The site on this DUF882 domain-containing protein posed a problem of mixed chemistry. Arginines and lysines lay around a glycine-rich stretch of exposed backbone, while nearby strands presented valine and phenylalanine side chains alongside acidic ones. A partner had to accommodate charge and nonpolar surface together, and the candidate was a helical minibinder of 94 residues. Nothing was measured experimentally; all structures and binding effects were computational predictions.

Target sequence: MDDLDTQRRRLLLGSVACLVTAALPQPAFALPLTAGKPRNLDMFSVNTREHVDVCYFNGQTYLESELGSLNHLCRDHRRNASTDMDPRLYDQLAAIYDFVDARNPITMVSGYRSPVTNEMLRKRGGGQAKKSYHMTGQAIDFFIEDVPLSKLRKAAVELQAGGVGYYPKSGFIHVDTGPVRSW

Starting binder sequence: TFEDFLEFLREEFDEFLENYKDYAKKNNYDNPDEDIKEFRYEMEQLLDFIEQEFEEFEERQSSGSSSDPPEDYDDFLDVMDSRFQIFLYRLRQQ

Predicted structure:
């Protein structure tokens, strides 16, 4: 398809720029979250046993203080190091939570992994240092008490919002804001 | 080496046990040593599981890669680390 609607948004204004139908943008992946509505997350960390239940989006903007609380919860517990997690990751989690009609917190097993912790694991395990979406604040491994992992996986895959890993023997799923893929 | 990774997990378990001993002492538990024996038994069973998962990982790496992308050993270690953190979390709930 050689769709050329690059300036098509201006064609409706009588612009001199190409009167051909403007190239349609790629379908935006709109998470199944209600526009203009507040977004909440109820999260718990297995590592620190901390609990955060906040409204992080008020219907129009992300709320920086509340994002800060979520970022702190998702910190690397071995180094006590935080990063600015990708807010789209939280949007994925909120959408999954609503889809599965959960009653228990999103229970995080792994969030941000600092370079120091990553190097420590590689030194002890003998692997090569490799970047992951956990190191860029774009991934979380989690489960929800009393929700089957297969249901969580199905919800996450249906979002088409990033990577989804399924680890039933280990007891969690992985989601990230990278390319859409599953394994 | 994978053996060094297992030792790292044992070190984290030992730290968990020290915290448990302090907590049990402060709260006057009757039989903390029996709990410790049970926790250690469960930890050894989990390490056996992780060893089995490593053997399966190695087997998949040596088989033909007709359809699957190669698994990354770093990703394998990360998944096993997460499994171990869930284990410690479940012990704390007891």
């Amino acid at each position: 398809m050689d769709d050329l609607d690059t300036q098509r948004r201006r064609l409706l204004l009588g612009s001199v720029a190409c009167l051909v139908t403007a190239a349609l943008p790629q379908p935006a992946f709109a998470l199944p979250l209600t526009a203009g509505k507040p977004r909440n997350l109820d999260m718990f960390s297995v590592n620190t046993r901390e609990h955060v239940d906040v409204c992080y989006f008020n219907g129009q903007t992300y709320l920086e203080s509340e994002l800060g609380s979520l970022n702190h919860l998702c910190r690397d517990h071995r180094r006590n190091a935080s990063t600015d997690m990708d807010p789209r990751l939280y949007d994925q989690l909120a959408a999954i939570y609503d889809f599965v009609d959960a009653r228990n917190p999103i229970t995080m097993v792994s969030g941000y992994r600092s370079p120091v912790t990553n190097e420590m694991l590689r030194k002890r395990g003998g692997g090569q240092a490799k970047k992951s979406y956990h190191m860029t604040g774009q991934a979380i491994d989690f489960f929800i008490e009393d929700v089957p992992l297969s249901k969580l996986r199905k919800a996450a895959v249906e979002l088409q919002a990033g990577g989804v890993g399924y680890y039933p023997k280990s007891g969690f799923i992985h989601v990230d804001t990278g390319p859409v893929r599953s394994w | 080496t994978f053996e060094d990774f297992l030792e790292f997990l044992r070190e984290e378990f030992d730290e968990f046990l020290e915290n448990y001993k302090d907590y049990a002492k402060k709260n006057n538990y009757d039989n903390p040593d029996e709990d410790i024996k049970e926790f250690r038994y469960e930890m050894e069973q989990l390490l056996d599981f992780i060893e089995q998962e490593f053997e399966e990982f190695e087997e998949r790496q040596s088989s033909g890669s007709s359809s699957d992308p190669p698994e990354d050993y770093d990703d394998f270690l990360d998944v096993m680390d997460s499994r171990f953190q869930i284990f410690l979390y479940r012990l704390r709930q007891q």

The first variant changed the binder's serine 63 to alanine and serine 82 to aspartate. Ser63, in helix 2, had no persistent contact with the target, whereas Ser82, in helix 3, rested against target Phe172. For this pair, predicted binding was higher than for the starting design. Ala63 still had no partner, but Asp82 lay against target Val109, Asp141 and Phe172 and hydrogen-bonded to Ser110. That bond and the fuller packing may have outweighed repulsion from target Asp141, although neither replacement was tested alone. Both were carried forward.

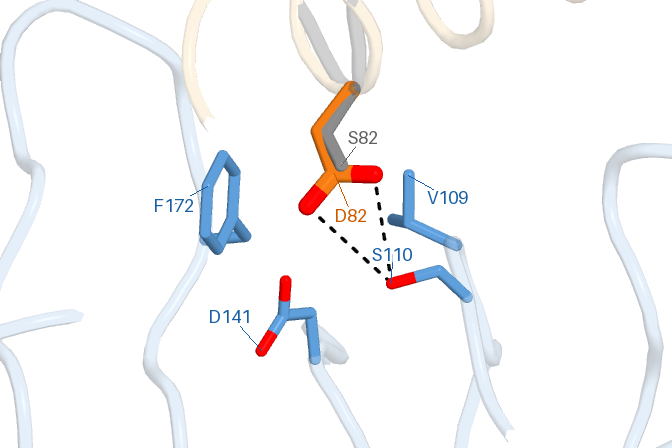
Serine 82 to aspartate beside target Val109, Ser110, Asp141 and Phe172, with the old side chain gray, the new one orange and the target residues blue. In every panel, a dashed line is a polar contact in that particular model; only those that persist from model to model count as bonds in the text.

One helical turn along, the next replacement was isoleucine 86 to arginine. The isoleucine had sat on target Val109 and Phe143. With arginine there, the best design so far was predicted to remain the better binder by a wide margin. The variant could not be placed reliably on the target, so its contacts were unknown. Presumably a long, charged side chain was a poor substitute for branched hydrocarbon on this nonpolar surface. Isoleucine stayed.

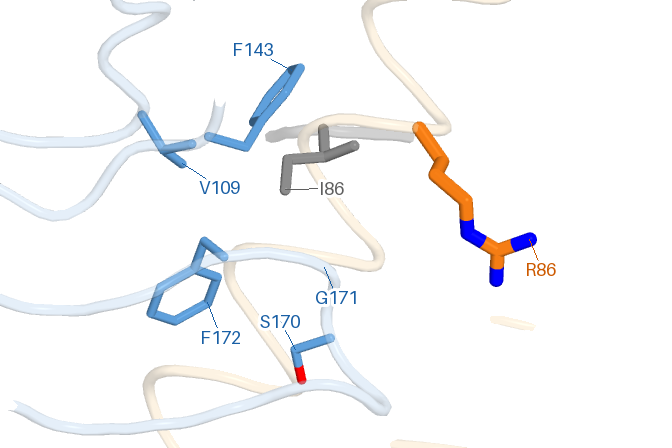
Isoleucine 86 to arginine, with the variant superimposed on the earlier design's pose near target Val109, Phe143 and Phe172.

In helix 1, phenylalanine 5 to tyrosine added a hydroxyl to a ring that had only grazed target Leu121. In the prediction, this variant looked neither better nor worse as a binder than the best design so far. Tyr5 made a main-chain hydrogen bond with the backbone of target Arg124, while binder Pro69 reached target Trp183 and binder Asp74 engaged target Gln128. A bond between backbones needs no hydroxyl, which may be why the addition brought nothing. It was not kept.

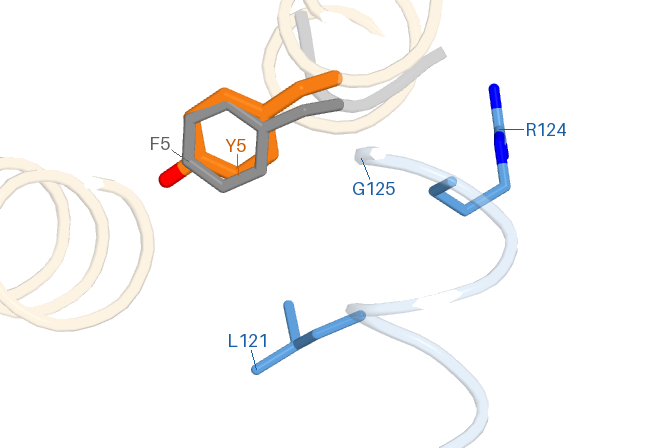
Phenylalanine 5 to tyrosine beside target Leu121, Arg124 and Gly125.

At the binder's amino terminus, threonine 1 to glycine removed the side chain from a residue that had brushed target Arg122. Computed binding improved over the best design so far. Gly1 made only glancing contact with target Arg124, Gly125 and Gly126, too little to explain the gain, though a more flexible terminus may have settled more easily there. The glycine was carried forward.

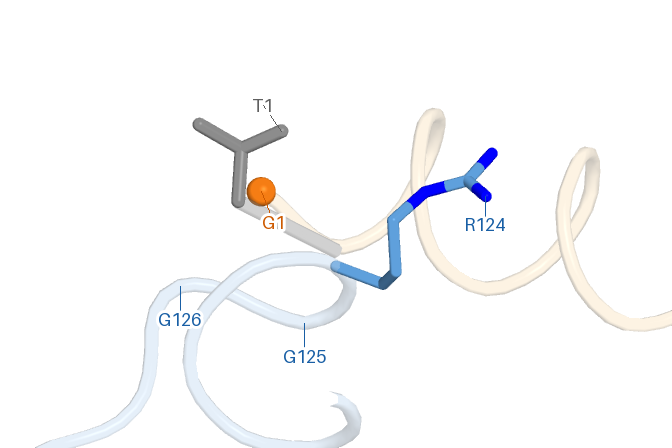
Threonine 1 to glycine near target Arg124, Gly125 and Gly126.

Glutamate 53 to aspartate then came together with tyrosine 89 to leucine. Glu53, in helix 2, had formed a salt bridge with target Lys169, and Tyr89, in helix 3, had covered target Phe44, Val46 and Phe143. Carrying both replacements, the binder formed a modelled interaction far weaker than that of the best design so far. Asp53 kept the salt bridge, but binder Phe49 came off target Lys169, and Leu89 retained target Phe44 and Val46 without reaching Phe143. Leucine may have been too small to span that aromatic patch, though the change in helix 2 could also have contributed. Both were discarded.

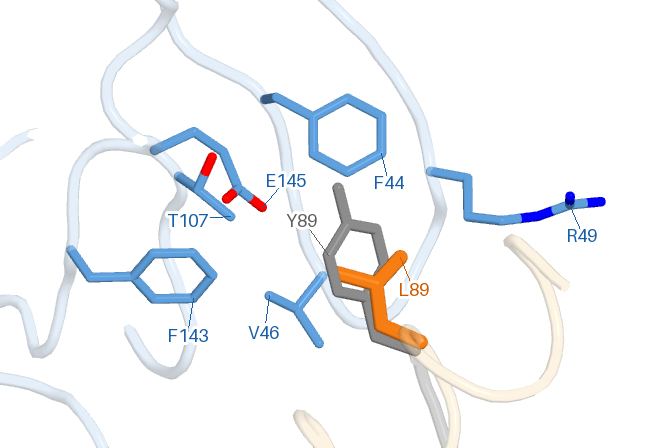
Tyrosine 89 to leucine among target residues including Phe44, Val46 and Phe143.

Another variant combined phenylalanine 5 to methionine with tyrosine 73 to asparagine. The backbone of Phe5 had been hydrogen-bonded to that of target Arg124. Tyr73, at the start of helix 3, had lain over target Gly125 and Gly126, bonding to the Gly125 backbone. In predicted binding, the pair made the binder inferior to the best design so far. Met5 held no lasting contact, Asn73 only skimmed target Lys130, and binder Asp4, Phe8 and Glu11 lost interactions with target Arg124. Glycines let a flat ring approach the main chain closely, so losing the tyrosine was a plausible cost, but its effect could not be separated from that of the methionine. Neither replacement was retained.

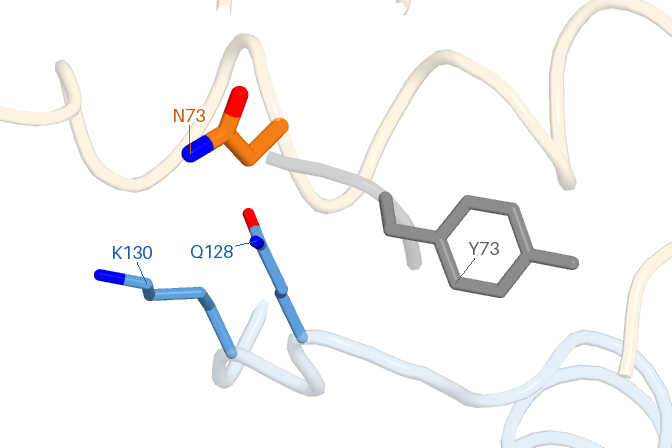
Tyrosine 73 to asparagine near target Gln128 and Lys130, with the old binder superimposed on the new pose.

Leucine 77 to valine shortened a helix 3 side chain that had leaned on target Gly125. For this replacement, predicted binding was steady. Val77 met target Leu121 instead, while binder Tyr73 lost its bond to target Gly125 and its contact with Gly126, and binder Asp4 lost its backbone bond to target Arg124. The new nonpolar contact may have offered some compensation. Leucine remained.

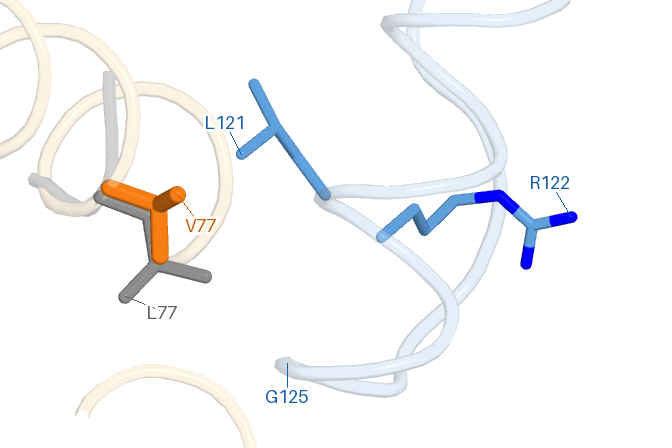
Leucine 77 to valine beside target Leu121, Arg122 and Gly125.

Aspartate 74 to glutamate lengthened an acid early in helix 3. Asp74 had paired with target Arg122, touched Gly127 and hydrogen-bonded to the Gln128 backbone. With glutamate in place, the variant was expected to match the best design so far as a binder. Glu74 lost the salt bridge but kept the packing and the hydrogen bond, and also reached target Lys130. The position apparently had room for an extra methylene without profiting from it, and the replacement was left behind.

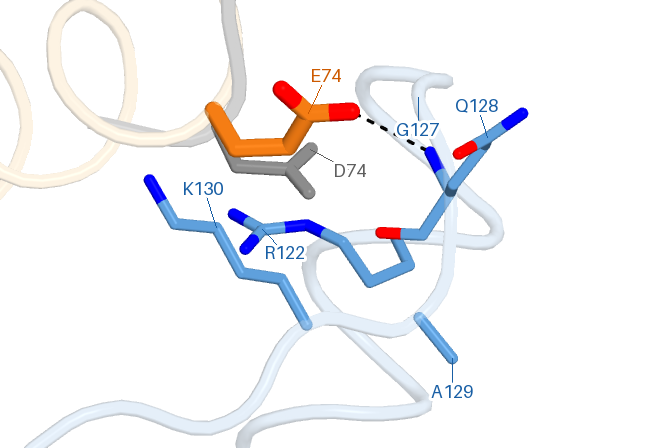
Aspartate 74 to glutamate with target Arg122, Gly127, Gln128 and Lys130.

Glutamate 53 to glutamine removed the charge from the helix 2 residue that had been paired with target Lys169. As modelled, this variant looked no stronger and no weaker than the best design so far. Gln53 scarcely reached the lysine. The salt bridge therefore seemed dispensable, perhaps because binder Glu56 was available to the same partner. Glutamate was kept.

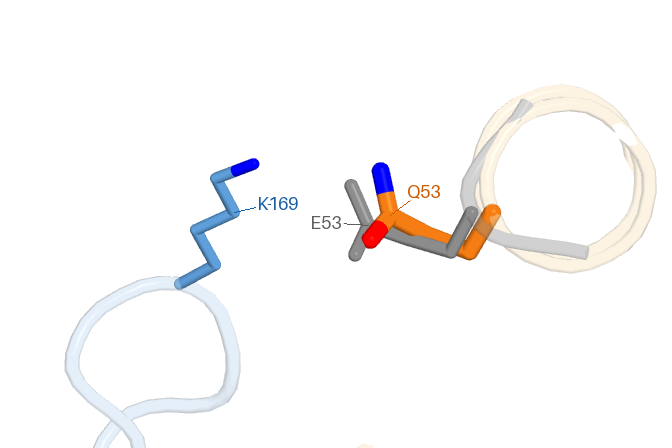
Glutamate 53 to glutamine beside target Lys169.

Next came aspartate 4 to glutamate with aspartate 81 to tyrosine. Asp4, in helix 1, had rested on target Arg124 and made a backbone hydrogen bond to it, while Asp81, in helix 3, had formed a salt bridge with target Arg78. Predicted binding held steady against the best design so far. Glu4 formed a salt bridge with target Arg124, and Tyr81 hydrogen-bonded to target Arg78 and touched Leu121. Binder Gln85 gained a bond to target Asn47, but binder Phe8 and Asp78 lost their packing against target Arg78 and Arg113, respectively. Gains and losses may have cancelled, and neither replacement was adopted.

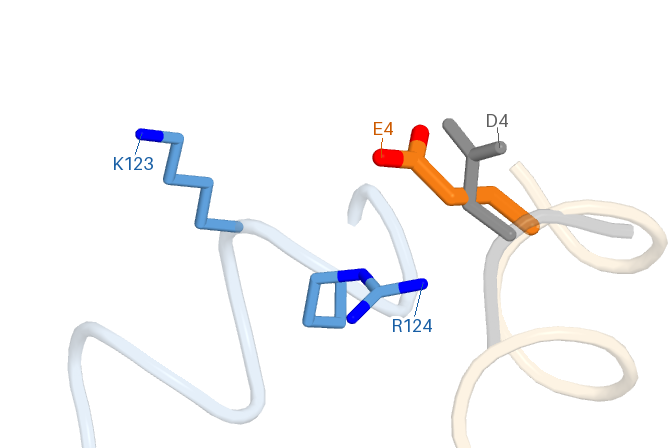
Aspartate 4 to glutamate near target Lys123 and Arg124.

Phenylalanine 8 to leucine took away a helix 1 ring that had nestled among target Arg78, Met120, Leu121 and Arg124. Carrying leucine, the binder formed a computed interaction that matched that of the best design so far. Leu8 kept only target Met120 and Leu121. Binder Asp4 and Phe5 also released target Arg124, while new contacts formed with target Leu121, Arg122 and Lys123. Covering the nonpolar part of this surface seemed sufficient, but leucine offered no advantage and was not kept.

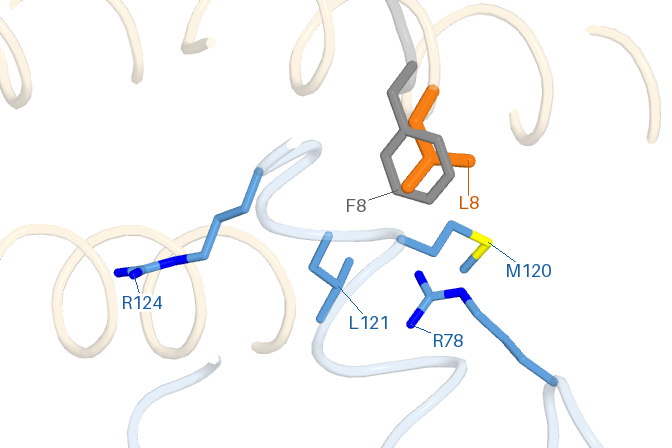
Phenylalanine 8 to leucine among target Arg78, Met120, Leu121 and Arg124.

Phenylalanine 8 to tryptophan presented a larger ring to the same target residues. This left the binder on par with the best design so far in predicted binding. Trp8 preserved the phenylalanine's contacts, binder Gly1 gained a backbone bond with target Arg124, and binder Phe5 settled against target Leu121. Together with the leucine result, this suggested a surface that accepted hydrophobic side chains of quite different sizes. Phenylalanine stayed.

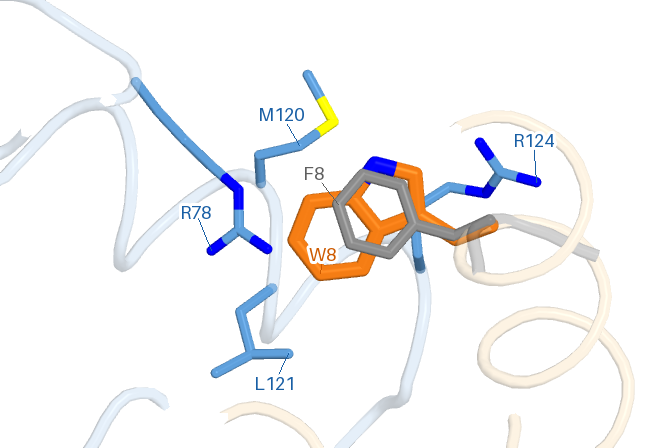
Phenylalanine 8 to tryptophan among target Arg78, Met120, Leu121 and Arg124.

Aspartate 4 to asparagine and glutamate 11 to threonine neutralized helix 1 acids that had both engaged target Arg124, the former through packing and a backbone bond, the latter through a salt bridge. For this variant, modelled binding was about unchanged. Neither new residue kept a regular partner, and binder Phe5 and Phe8 also let go of that arginine. In helix 3, Tyr73 lost its bond to target Gly125, while binder Asp74 and Leu77 gained contacts with target Arg122. The grip on Arg124 was apparently worth little or easily replaced. The pair was set aside.

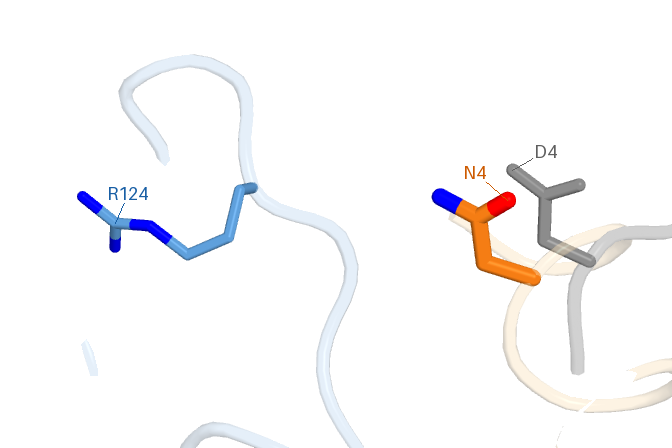
Aspartate 4 to asparagine beside target Arg124.

In helix 3, aspartate 74 to asparagine was combined with aspartate 78 to glutamate. Both aspartates had formed salt bridges with target Arg122, with Asp74 also contacting target Gly127 and Gln128, and binder Asp78 pairing with target Arg113. With these replacements, the variant was predicted to equal the best design so far as a binder. Asn74 only brushed target Arg122 and Lys130, whereas Glu78 made a backbone hydrogen bond with target Arg113 and also bonded to Ser132. Binder Asp81 and Asp82 took up salt bridges to target Arg113, suggesting that neighboring acids could cover for one another. Neither replacement went forward.

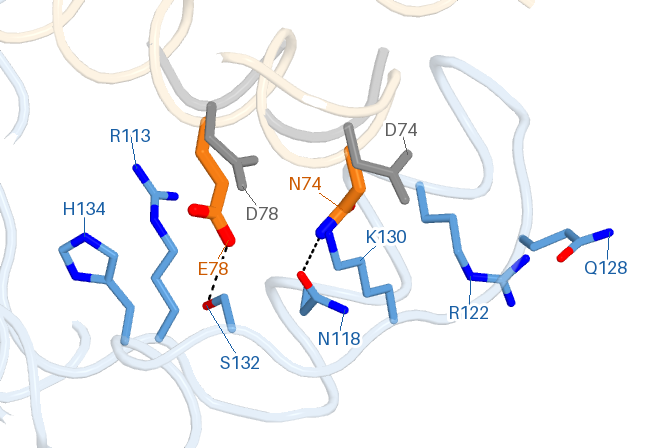
Aspartate 74 to asparagine and aspartate 78 to glutamate with target Arg113, Arg122, Gln128, Lys130 and Ser132.

Glutamate 11 to leucine put hydrocarbon where helix 1 had offered a salt bridge to target Arg124. The variant's computed binding looked neither better nor worse than that of the best design so far. Leu11 found no stable partner, and binder Asp4 lost its backbone bond to the same arginine. Ion pairs that compete with water often contribute little, which may have been the case here. The leucine was not retained.

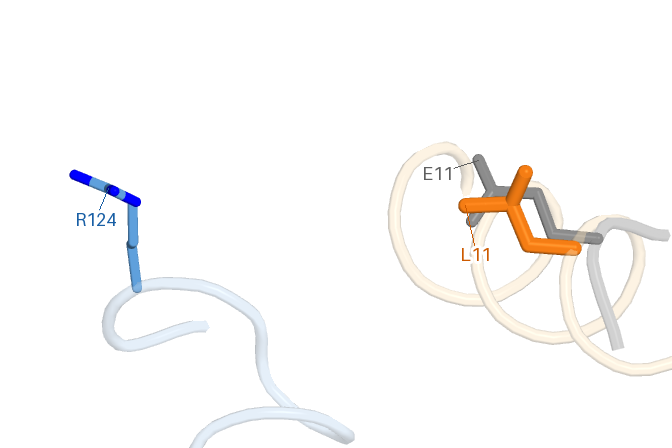
Glutamate 11 to leucine near target Arg124.

Isoleucine 86 to alanine was paired with arginine 90 to lysine, both late in helix 3. Ile86 had fitted against target Val109, Phe143, Gly171 and Phe172, and Arg90 had lain along target Phe143 while pairing with Glu145. With both changed, the predicted interaction was far weaker than that of the best design so far. Ala86 hardly reached target Val109, Lys90 had no sustained contact, and helix 1 lost contacts with target Arg124, although some were gained at Leu121 and Arg122. Uncovering the nonpolar patch was a likely cause, but the share of each replacement was unknown. Both were rejected.

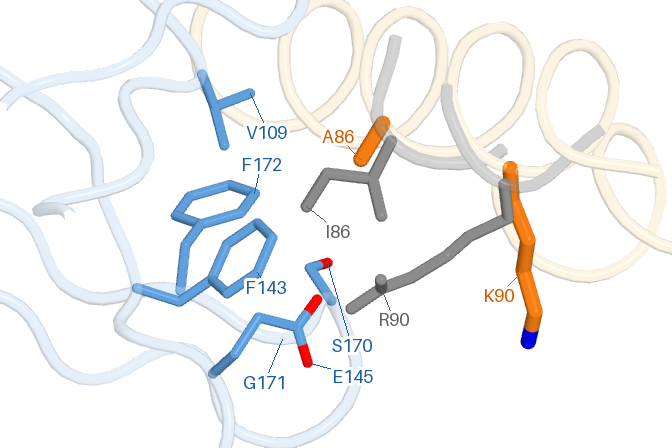
Isoleucine 86 to alanine and arginine 90 to lysine with target Val109, Phe143, Glu145 and Phe172.

Glutamate 11 to tryptophan exchanged the helix 1 acid paired with target Arg124 for a bulky ring. In expected binding, this left the binder level with the best design so far. Trp11 did not settle on the target. Binder Asp4 and Phe5 released target Arg124, and binder Asp74 formed a salt bridge with it instead. As with threonine and leucine, position 11 seemed to matter little, and the replacement was not kept.

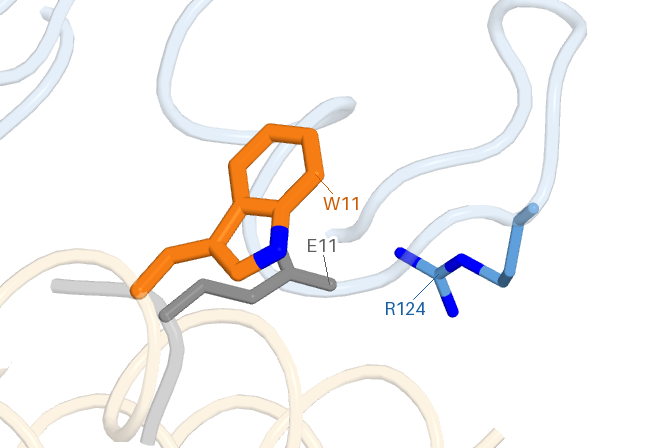
Glutamate 11 to tryptophan near target Arg124.

The best design overall carried threonine 1 to glycine, serine 63 to alanine and serine 82 to aspartate. It was predicted to bind better than the starting design, and its interface was modelled with confidence.

Final binder sequence: GFEDFLEFLREEFDEFLENYKDYAKKNNYDNPDEDIKEFRYEMEQLLDFIEQEFEEFEERQSAGSSSDPPEDYDDFLDVMDDRFQIFLYRLRQQ

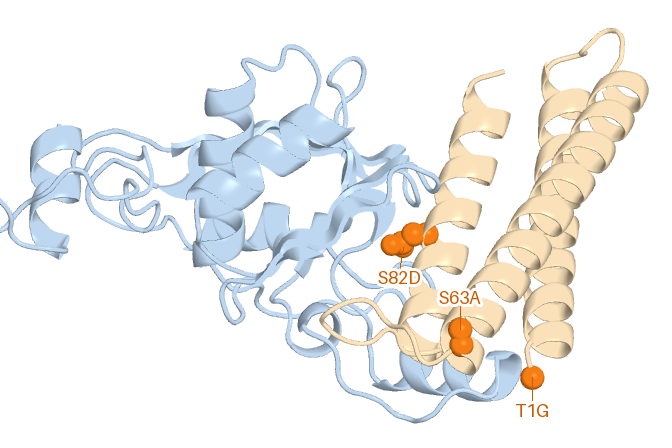
The whole final complex, with the target pale blue, the binder pale orange and the side chains that differ from the start as orange spheres.

Above all, the predictions favored keeping helix 3 seated on the target's nonpolar patch. That meant a branched hydrophobic residue at binder position 86 over target Val109 and Phe143 and, on the evidence of paired replacements, an aromatic ring at 89 and arginine at 90. They also favored glycine at position 1 and, with the same caution about pairs, aspartate at 82 within reach of target Ser110, a ring at 5, and tyrosine at 73 against the target's glycines.

Binder acids complemented the target's arginines and lysines, but individual salt bridges from positions 11, 53, 74, 78 and 81 could be given up without a predicted cost, and positions 8 and 77 accepted other hydrophobic side chains. The changes to avoid were a long, charged side chain at position 86 and smaller side chains around target Phe143, since every large predicted loss involved replacing a residue that had rested on that ring.